The target was a flavodoxin family protein from Staphylococcus.

Target sequence: MKKGILINASKDDNGTTSSLGQALFSQLNYTEISLKNYHIAQIGQQDNTDELEEVMKQLVDADIIAFGTPIYWSDMTGYLKTFIDRLNELMGLNLESDENPLYEKVSYLIVQGTAPEDAIPGIENVIKHISRRFFMSYCGTITNHQTASNENNKLRDKFYS

Starting minibinder: MPSYDELSEEELEEVFKPLMEKMNEAVDSGDEEKMMEVLKEAAPDDNIEALFQFVDYYSDNAGLDLDKQQYFNKVLRQKVRQLREKQEKEQ

A model of the two together, with the target as the first chain:
């Protein structure tokens, strides 16, 4: 059975980012992680209280990852950017092998908000780039419930009978 | 060693667009050998960084659906593995 995960990088557990994830994964098995609840240090500032591994264990267990963020200053939140930066620790692995914990996963971007409109392509480029390098399949960007519902239909058709 | 880093955006398009067209044909027909040939052509001197410059272009411009993306990624993974193994032997 395929499993989804929403990586919610907003400060609001019950906000629009969460609502769009709920729509994307409607009637599907999924969990939600709020990055604000995890201590994930910037590169070079890690210590023994760091919780990146705890988040990664949940990602490894999922087949479909949705990265959800509001737009702050034309970009993703610091929560999400810090998490993505920490994936640099995996670049020493043979990403083409099963050492890659993210191999074959499907990825989505959920963006809360539309202003400035040109912020979305910049955020998309980051998510597309990490998807390609980790051999994930980027399936699209979700900015509203209609798009989330359309992608939910595709996921149900493709991965759930 | 040729790389794509010194090319203008227009020059990159002239190199990558024909490769993308060949790759699209190979993906659509399920021809893995042809896909591998295109990836080899996209990686001059077996340069993995150059290969991923083409992969970035292809991913942004080809419009692949999920099934074709997954198929392309399968073959890409095989090609990267070959290149890494070759580099290990030459060390």
């Amino acid at each position: 059975m395929k499993k989804g995960i929403l990586i919610n990088a907003s400060k609001d557990d019950n906000g629009t980012t969460s609502s769009l994830g709920q729509a994307l994964f409607s009637q599907l098995n999924y969990t939600e992680i709020s990055l604000k609840n995890y201590h994930i240090a910037q590169i070079g500032q890690q210590d023994n209280t760091d919780e990146l591994e705890e988040v990664m264990k949940q990602l490894v267990d999922a087949d479909i990852i949705a990265f959800g963020t509001p737009i702050y200053w034309s970009d993703m939140t610091g929560y999400l950017k810090t998490f993505i930066d920490r994936l640099n620790e995996l670049m020493g692995l043979n990403l083409e092998s099963d050492e890659n914990p993210l191999y074959e996963k499907v990825s989505y971007l959920i963006v809360q908000g539309t202003a400035p409109e040109d912020a979305i392509p910049g955020i998309e480029n980051v998510i597309k780039h990490i998807s390609r390098r980790f051999f994930m399949s980027y399936c699209g960007t979700i900015t509203n419930h209609q798009t989330a519902s359309n992608e939910n239909n595709k996921l149900r058709d493709k991965f759930y009978s | 060693m040729p790389s794509y880093d010194e090319l203008s955006e227009e020059e990159l398009e002239e190199v990558f667009k024909p490769l993308m067209e060949k790759m699209n044909e190979a993906v659509d027909s399920g021809d893995e050998e042809k896909m591998m040939e295109v990836l080899k052509e996209a990686a001059p001197d077996d340069n993995i960084e150059a290969l991923f410059q083409f992969v970035d272009y292809y991913s942004d411009n080809a419009g692949l659906d999920l099934d074709k993306q997954q198929y392309f990624n399968k073959v890409l993974r095989q090609k990267v593995r070959q290149l890494r193994e070759k580099q290990e032997k030459e060390q």

Every structure and effect described here came from computational prediction, and no binding was measured.

The p.Asp60Glu + p.Arg84Asn mutant was predicted to bind far less tightly than the starting design. Binder Asp60 had formed a salt bridge with target Arg132, while binder Arg84 had hydrogen-bonded to target Asn94 and paired with Glu96. Glutamate kept the charge at a longer reach, and asparagine gave up both charge and length. No reliable complex emerged, and the blame could not be divided between the changes.

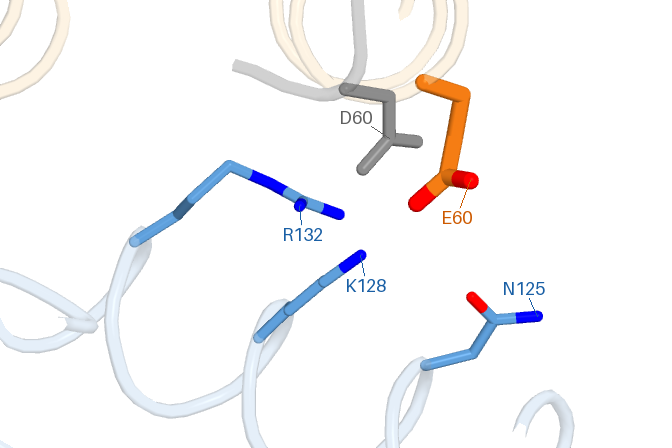
Binder p.Asp60Glu near target Lys128 and Arg132, with the old side chain gray, the new one orange and target residues blue. These views use one predicted model apiece and draw its polar contacts as dashes; the text goes by what most predictions agree on, which may be fewer bonds.

Given p.Gln69Trp + p.Arg77Tyr, binding was expected to fall far short of the starting design. Binder Gln69 had hydrogen-bonded to the backbone of target Tyr138. Binder Arg77 had lain against target Glu96, Tyr103 and Phe135, hydrogen-bonding to Tyr103 and the Glu96 backbone. The mutant could not be placed convincingly, perhaps because rigid rings could not reproduce the bonds of those flexible side chains.

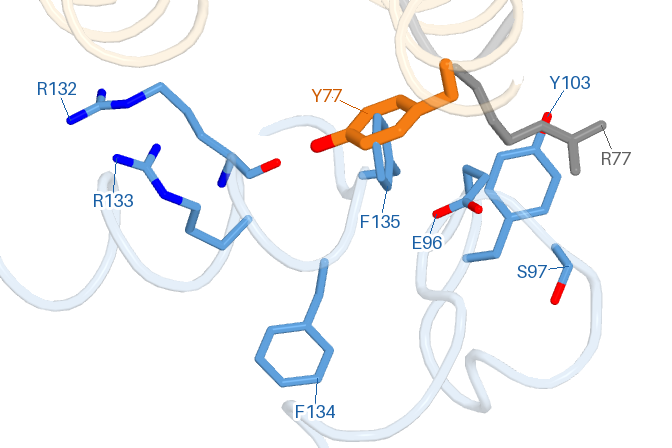
Binder p.Arg77Tyr, laid onto the earlier pose, near target Glu96, Tyr103 and Phe135.

The binder bearing p.Asn73Lys was modelled as sticking much worse than the starting design. Its Asn73 had hydrogen-bonded to target Ser137 and the backbone of Met136. A short amide can both donate and accept hydrogen bonds, whereas lysine's long side chain only donates. That mismatch probably explains why this change alone left the binding position uncertain.

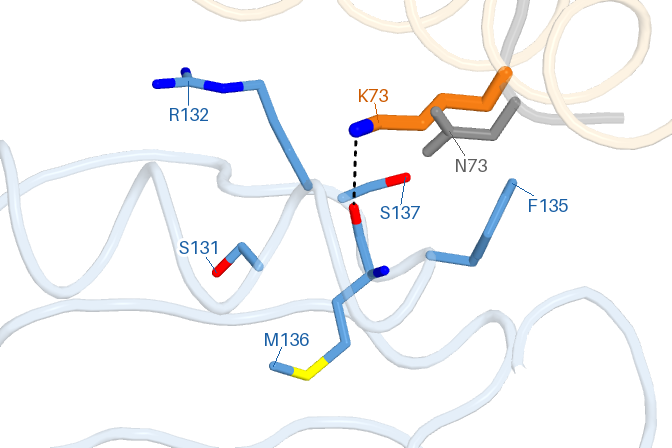
Binder p.Asn73Lys near target Met136 and Ser137.

Next came p.Phe52Val + p.Leu76Met, and the predicted verdict was a large loss. Binder Phe52 had rested on target Arg133, and binder Leu76 on target Phe135. Both replacements were hydrophobic, but valine lacked the ring and methionine was more flexible. Either could have cost the mutant a dependable pose.

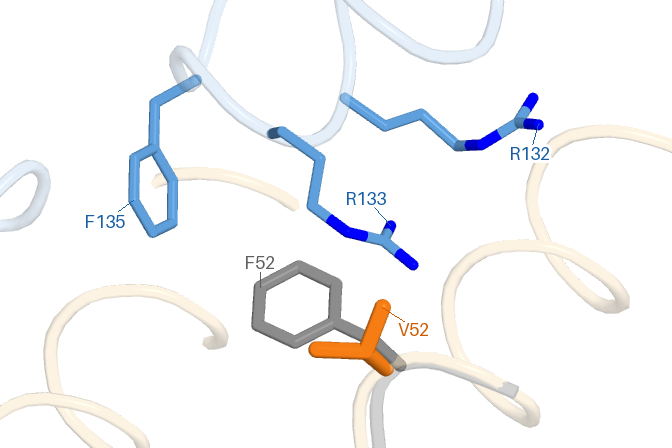
Binder p.Phe52Val, laid onto the earlier pose, near target Arg132, Arg133 and Phe135.

The p.Arg84Ser mutant was predicted to bind less tightly than the starting design. Serine still hydrogen-bonded to target Glu96, but the salt bridge, the packing and the bond to target Asn94 were gone. A small neutral group was apparently a poor substitute for a long positive one beside this acidic loop.

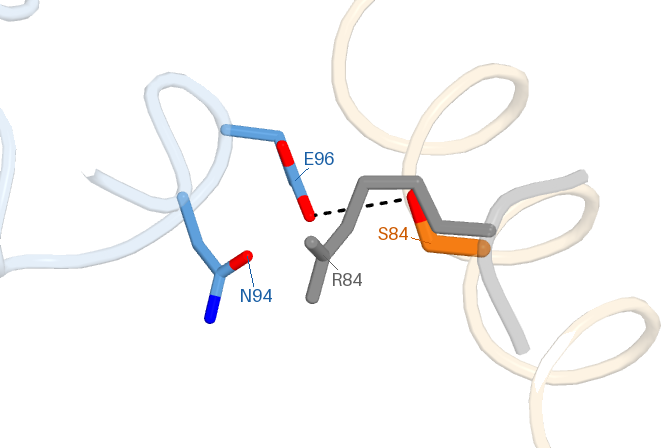
Binder p.Arg84Ser near target Asn94 and Glu96.

With p.Ser59Ala, the mutant was expected to roughly equal the starting design. Alanine touched target Arg132 as serine had, suggesting that the hydroxyl contributed little. Binder Arg77 picked up a salt bridge to target Asp98 without evident benefit, and the change was not kept.

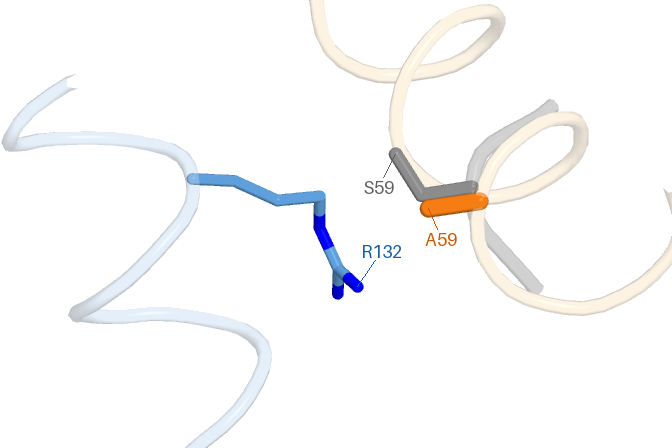
Binder p.Ser59Ala beside target Arg132.

The binder carrying p.Leu66Phe + p.Arg81Gln was predicted to stick far worse than the starting design. Its Leu66 had nestled against target Val106, Cys139 and Lys158, and its Arg81 against target Glu96. The ring may have been too bulky, or the positive charge may have been missed. With no trustworthy complex, the two possibilities could not be separated.

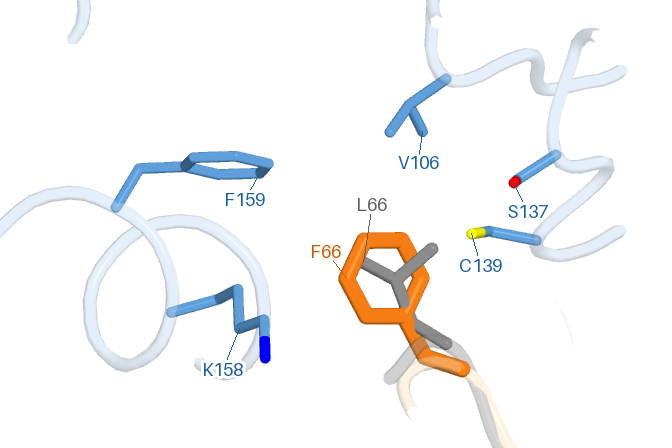
Binder p.Leu66Phe near target Val106, Cys139 and Lys158.

For p.Phe52Gln, the computed verdict was a loss. Glutamine made no lasting contact where the ring had met target Arg133, and binder Val80 came off target Phe135. New contacts from binder Arg77 to target Ser97 and Asp98 did not compensate. Arginine's flat guanidinium group packs well against aromatic rings, which was probably what glutamine failed to replace.

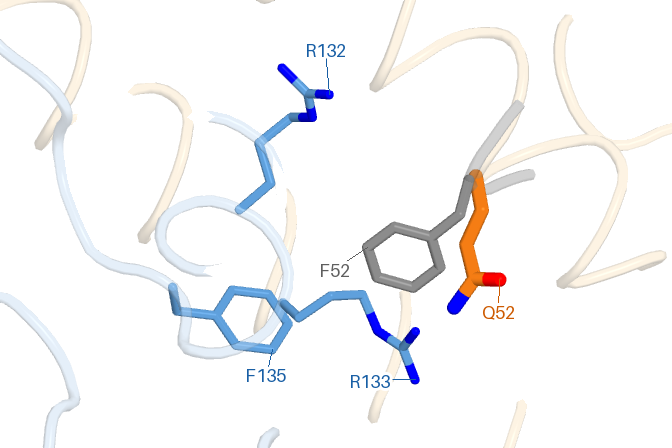
Binder p.Phe52Gln near target Arg132, Arg133 and Phe135.

The p.Phe52Trp mutant was predicted to bind more tightly than the starting design. Tryptophan kept the contact with target Arg133 and also reached Phe135. Together with the glutamine result, this suggested that the site rewarded a broad aromatic face. This became the best design so far.

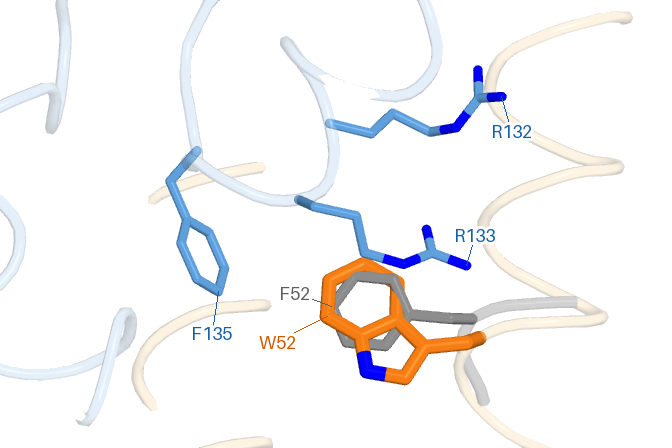
Binder p.Phe52Trp near target Arg132, Arg133 and Phe135.

Given p.Lys74Arg, binding was expected to about match the best design so far. Binder Lys74 had only grazed target Tyr103, whereas arginine formed a salt bridge with target Glu104. Meanwhile, binder Arg84 lost its hydrogen bond to target Asn94. The effects may have cancelled, or the new bridge may have been worth little. Lysine stayed.

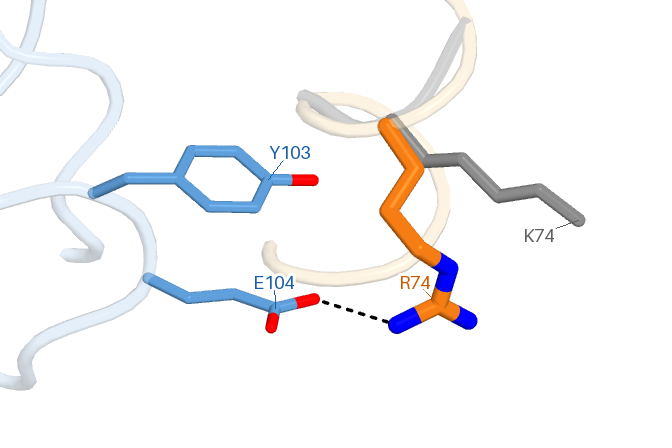
Binder p.Lys74Arg near target Tyr103 and Glu104.

The binder with p.Glu33Ala was modelled as sticking about as well as the best design so far. Position 33, in the binder's second helix, lay away from the target with either side chain. Binder Arg84 again let go of target Asn94, hinting that this contact was dispensable. The change was dropped.

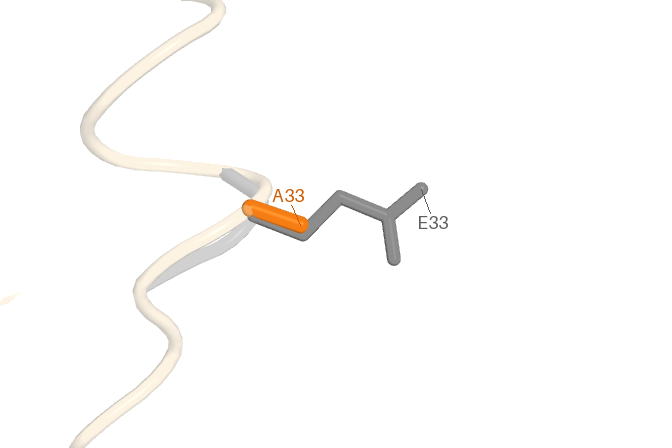
Binder p.Glu33Ala, with no target residue close enough to draw.

Then came p.Asp60Pro + p.Arg77Leu, with a large loss as the predicted verdict. Proline removed the binder's acid facing target Arg132 and risked distorting the third helix. Leucine could supply neither Arg77's hydrogen bond to the target Glu96 backbone nor its salt bridge to Asp98. No credible pose was found, and either change might have been responsible.

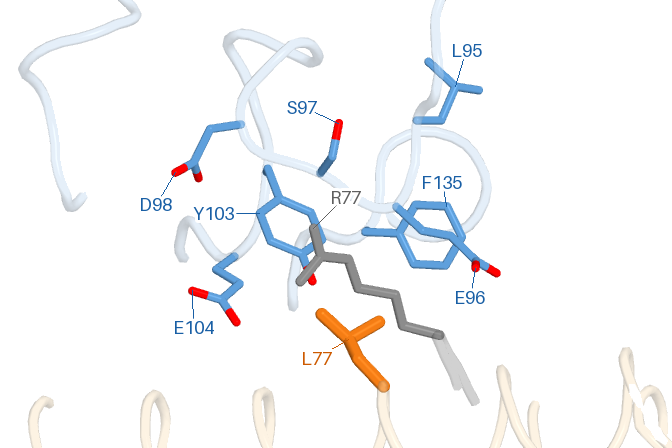
Binder p.Arg77Leu near target Glu96, Asp98, Tyr103 and Phe135.

The p.Leu66Ile mutant was predicted to bind more tightly than the best design so far. Isoleucine kept target Cys139 and Lys158 as neighbors but traded Val106 and Phe159 for Lys154. Binder Gln70 gained a hydrogen bond to the target Glu104 backbone, while binder Gln69 and Arg84 released target Tyr138 and Asn94, respectively. The different branching may have reseated the fourth helix, though these mixed contacts did not clearly explain the gain. Ile66 was carried forward alongside Trp52.

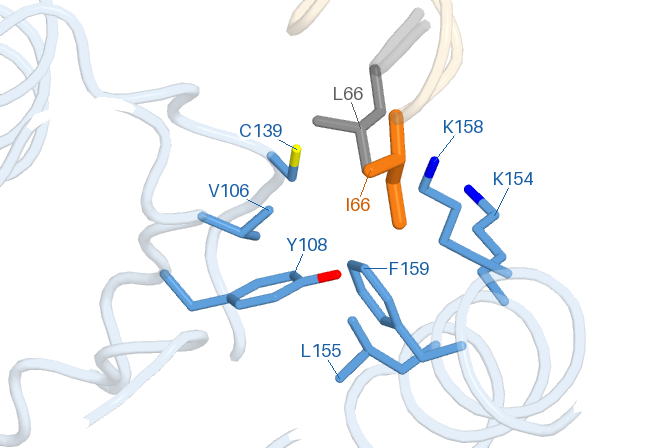
Binder p.Leu66Ile near target Val106, Cys139, Lys154, Lys158 and Phe159.

With p.Arg77His, the mutant was expected to fall short of the best design so far. Histidine touched only target Phe135, giving up arginine's backbone hydrogen bonds to Glu96 and Ser97, its salt bridge to Asp98 and its packing on Tyr103. Binder Gln70, Asn73 and Leu76 also lost their respective contacts with target Glu104, Met136 and Phe135, although Gln70 now met Val106. Arginine's reach and charge thus seemed to steady much of the helix.

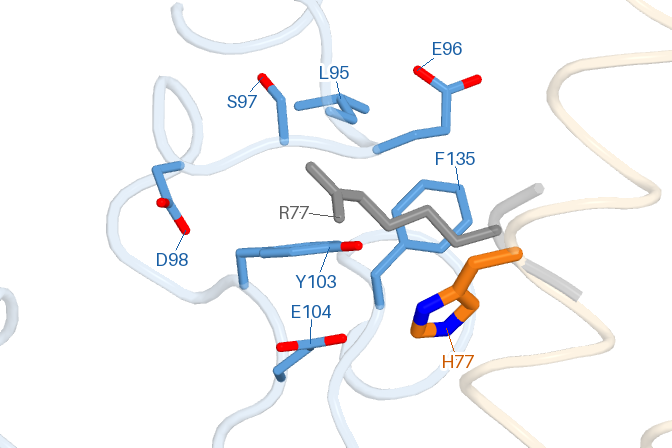
Binder p.Arg77His near target Glu96, Ser97, Asp98, Tyr103 and Phe135.

The binder bearing p.Asp45Gly + p.Ser59Leu was predicted to stick better than the best design so far. Its position 45 sat in a loop and had no steady hold on the target before or after. Leu59 lay against target Arg132, plausibly covering more of it than serine or alanine could. Binder Gln69 regained the target Tyr138 backbone, while binder Ile66 left target Lys154. Glycine might also have eased the loop, so neither change could take sole credit. Both were kept.

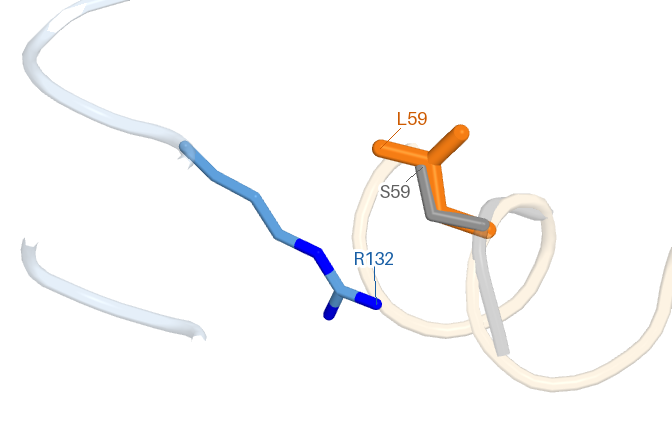
Binder p.Ser59Leu beside target Arg132.

For p.Lys74Tyr, the computed verdict was roughly neutral. Tyrosine merely brushed target Tyr103, as lysine had, so the new ring apparently found little to pack against. Lysine was retained.

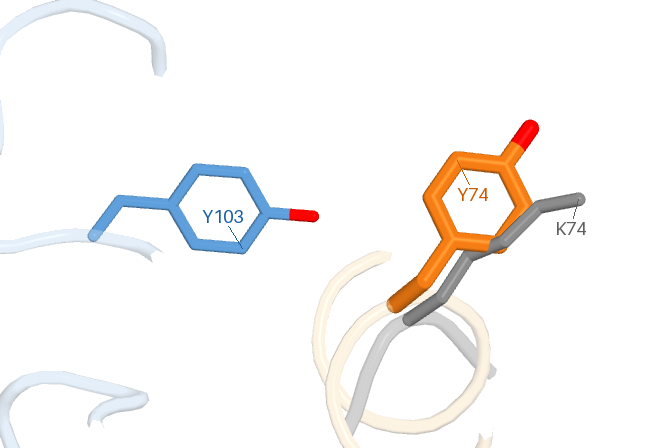
Binder p.Lys74Tyr near target Tyr103.

The best design overall carried p.Asp45Gly + p.Phe52Trp + p.Ser59Leu + p.Leu66Ile. It had a confidently modelled interface and was predicted to bind far better than the starting design.

Final sequence: MPSYDELSEEELEEVFKPLMEKMNEAVDSGDEEKMMEVLKEAAPGDNIEALWQFVDYYLDNAGLDIDKQQYFNKVLRQKVRQLREKQEKEQ

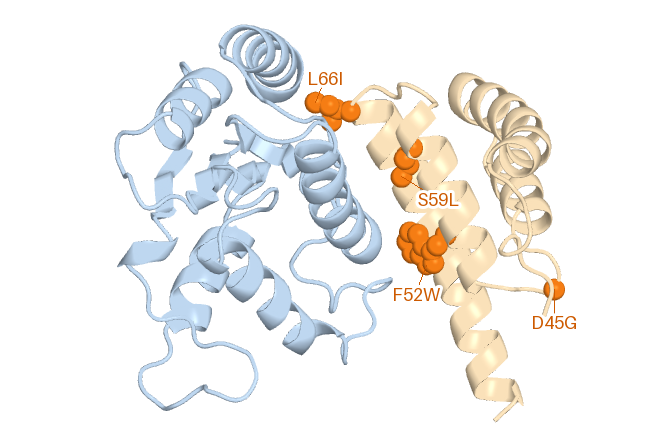
The whole final complex, with the target pale blue, the binder pale orange and side chains that differ from the start as orange spheres.

Along the binder's third helix, the predictions favored covering the target's basic patch with both packing and negative charge. Trp52 lay against target Arg132, Arg133 and Phe135, with Leu59 also on Arg132. Binder Asp56 paired with both arginines, and binder Asp60 with target Lys128 and Arg132.

Along the fourth helix, they favored isoleucine at 66 against target Cys139 and Lys158, a short amide at 73 for target Met136 and Ser137, and arginines at 77 and 84 for the acidic loop holding target Glu96 and Asp98. Binder Leu76 and Val80 covered target Phe135, Asp67 paired with target Lys158, and Gln69, Gln70 and Arg81 added backbone hydrogen bonds, though none of these was tested alone. Binder positions 33 and 74 tolerated the changes tried. The predictions argued most clearly against removing the ring at 52, putting lysine at 73, or replacing Arg77 or Arg84 with shorter, largely uncharged side chains.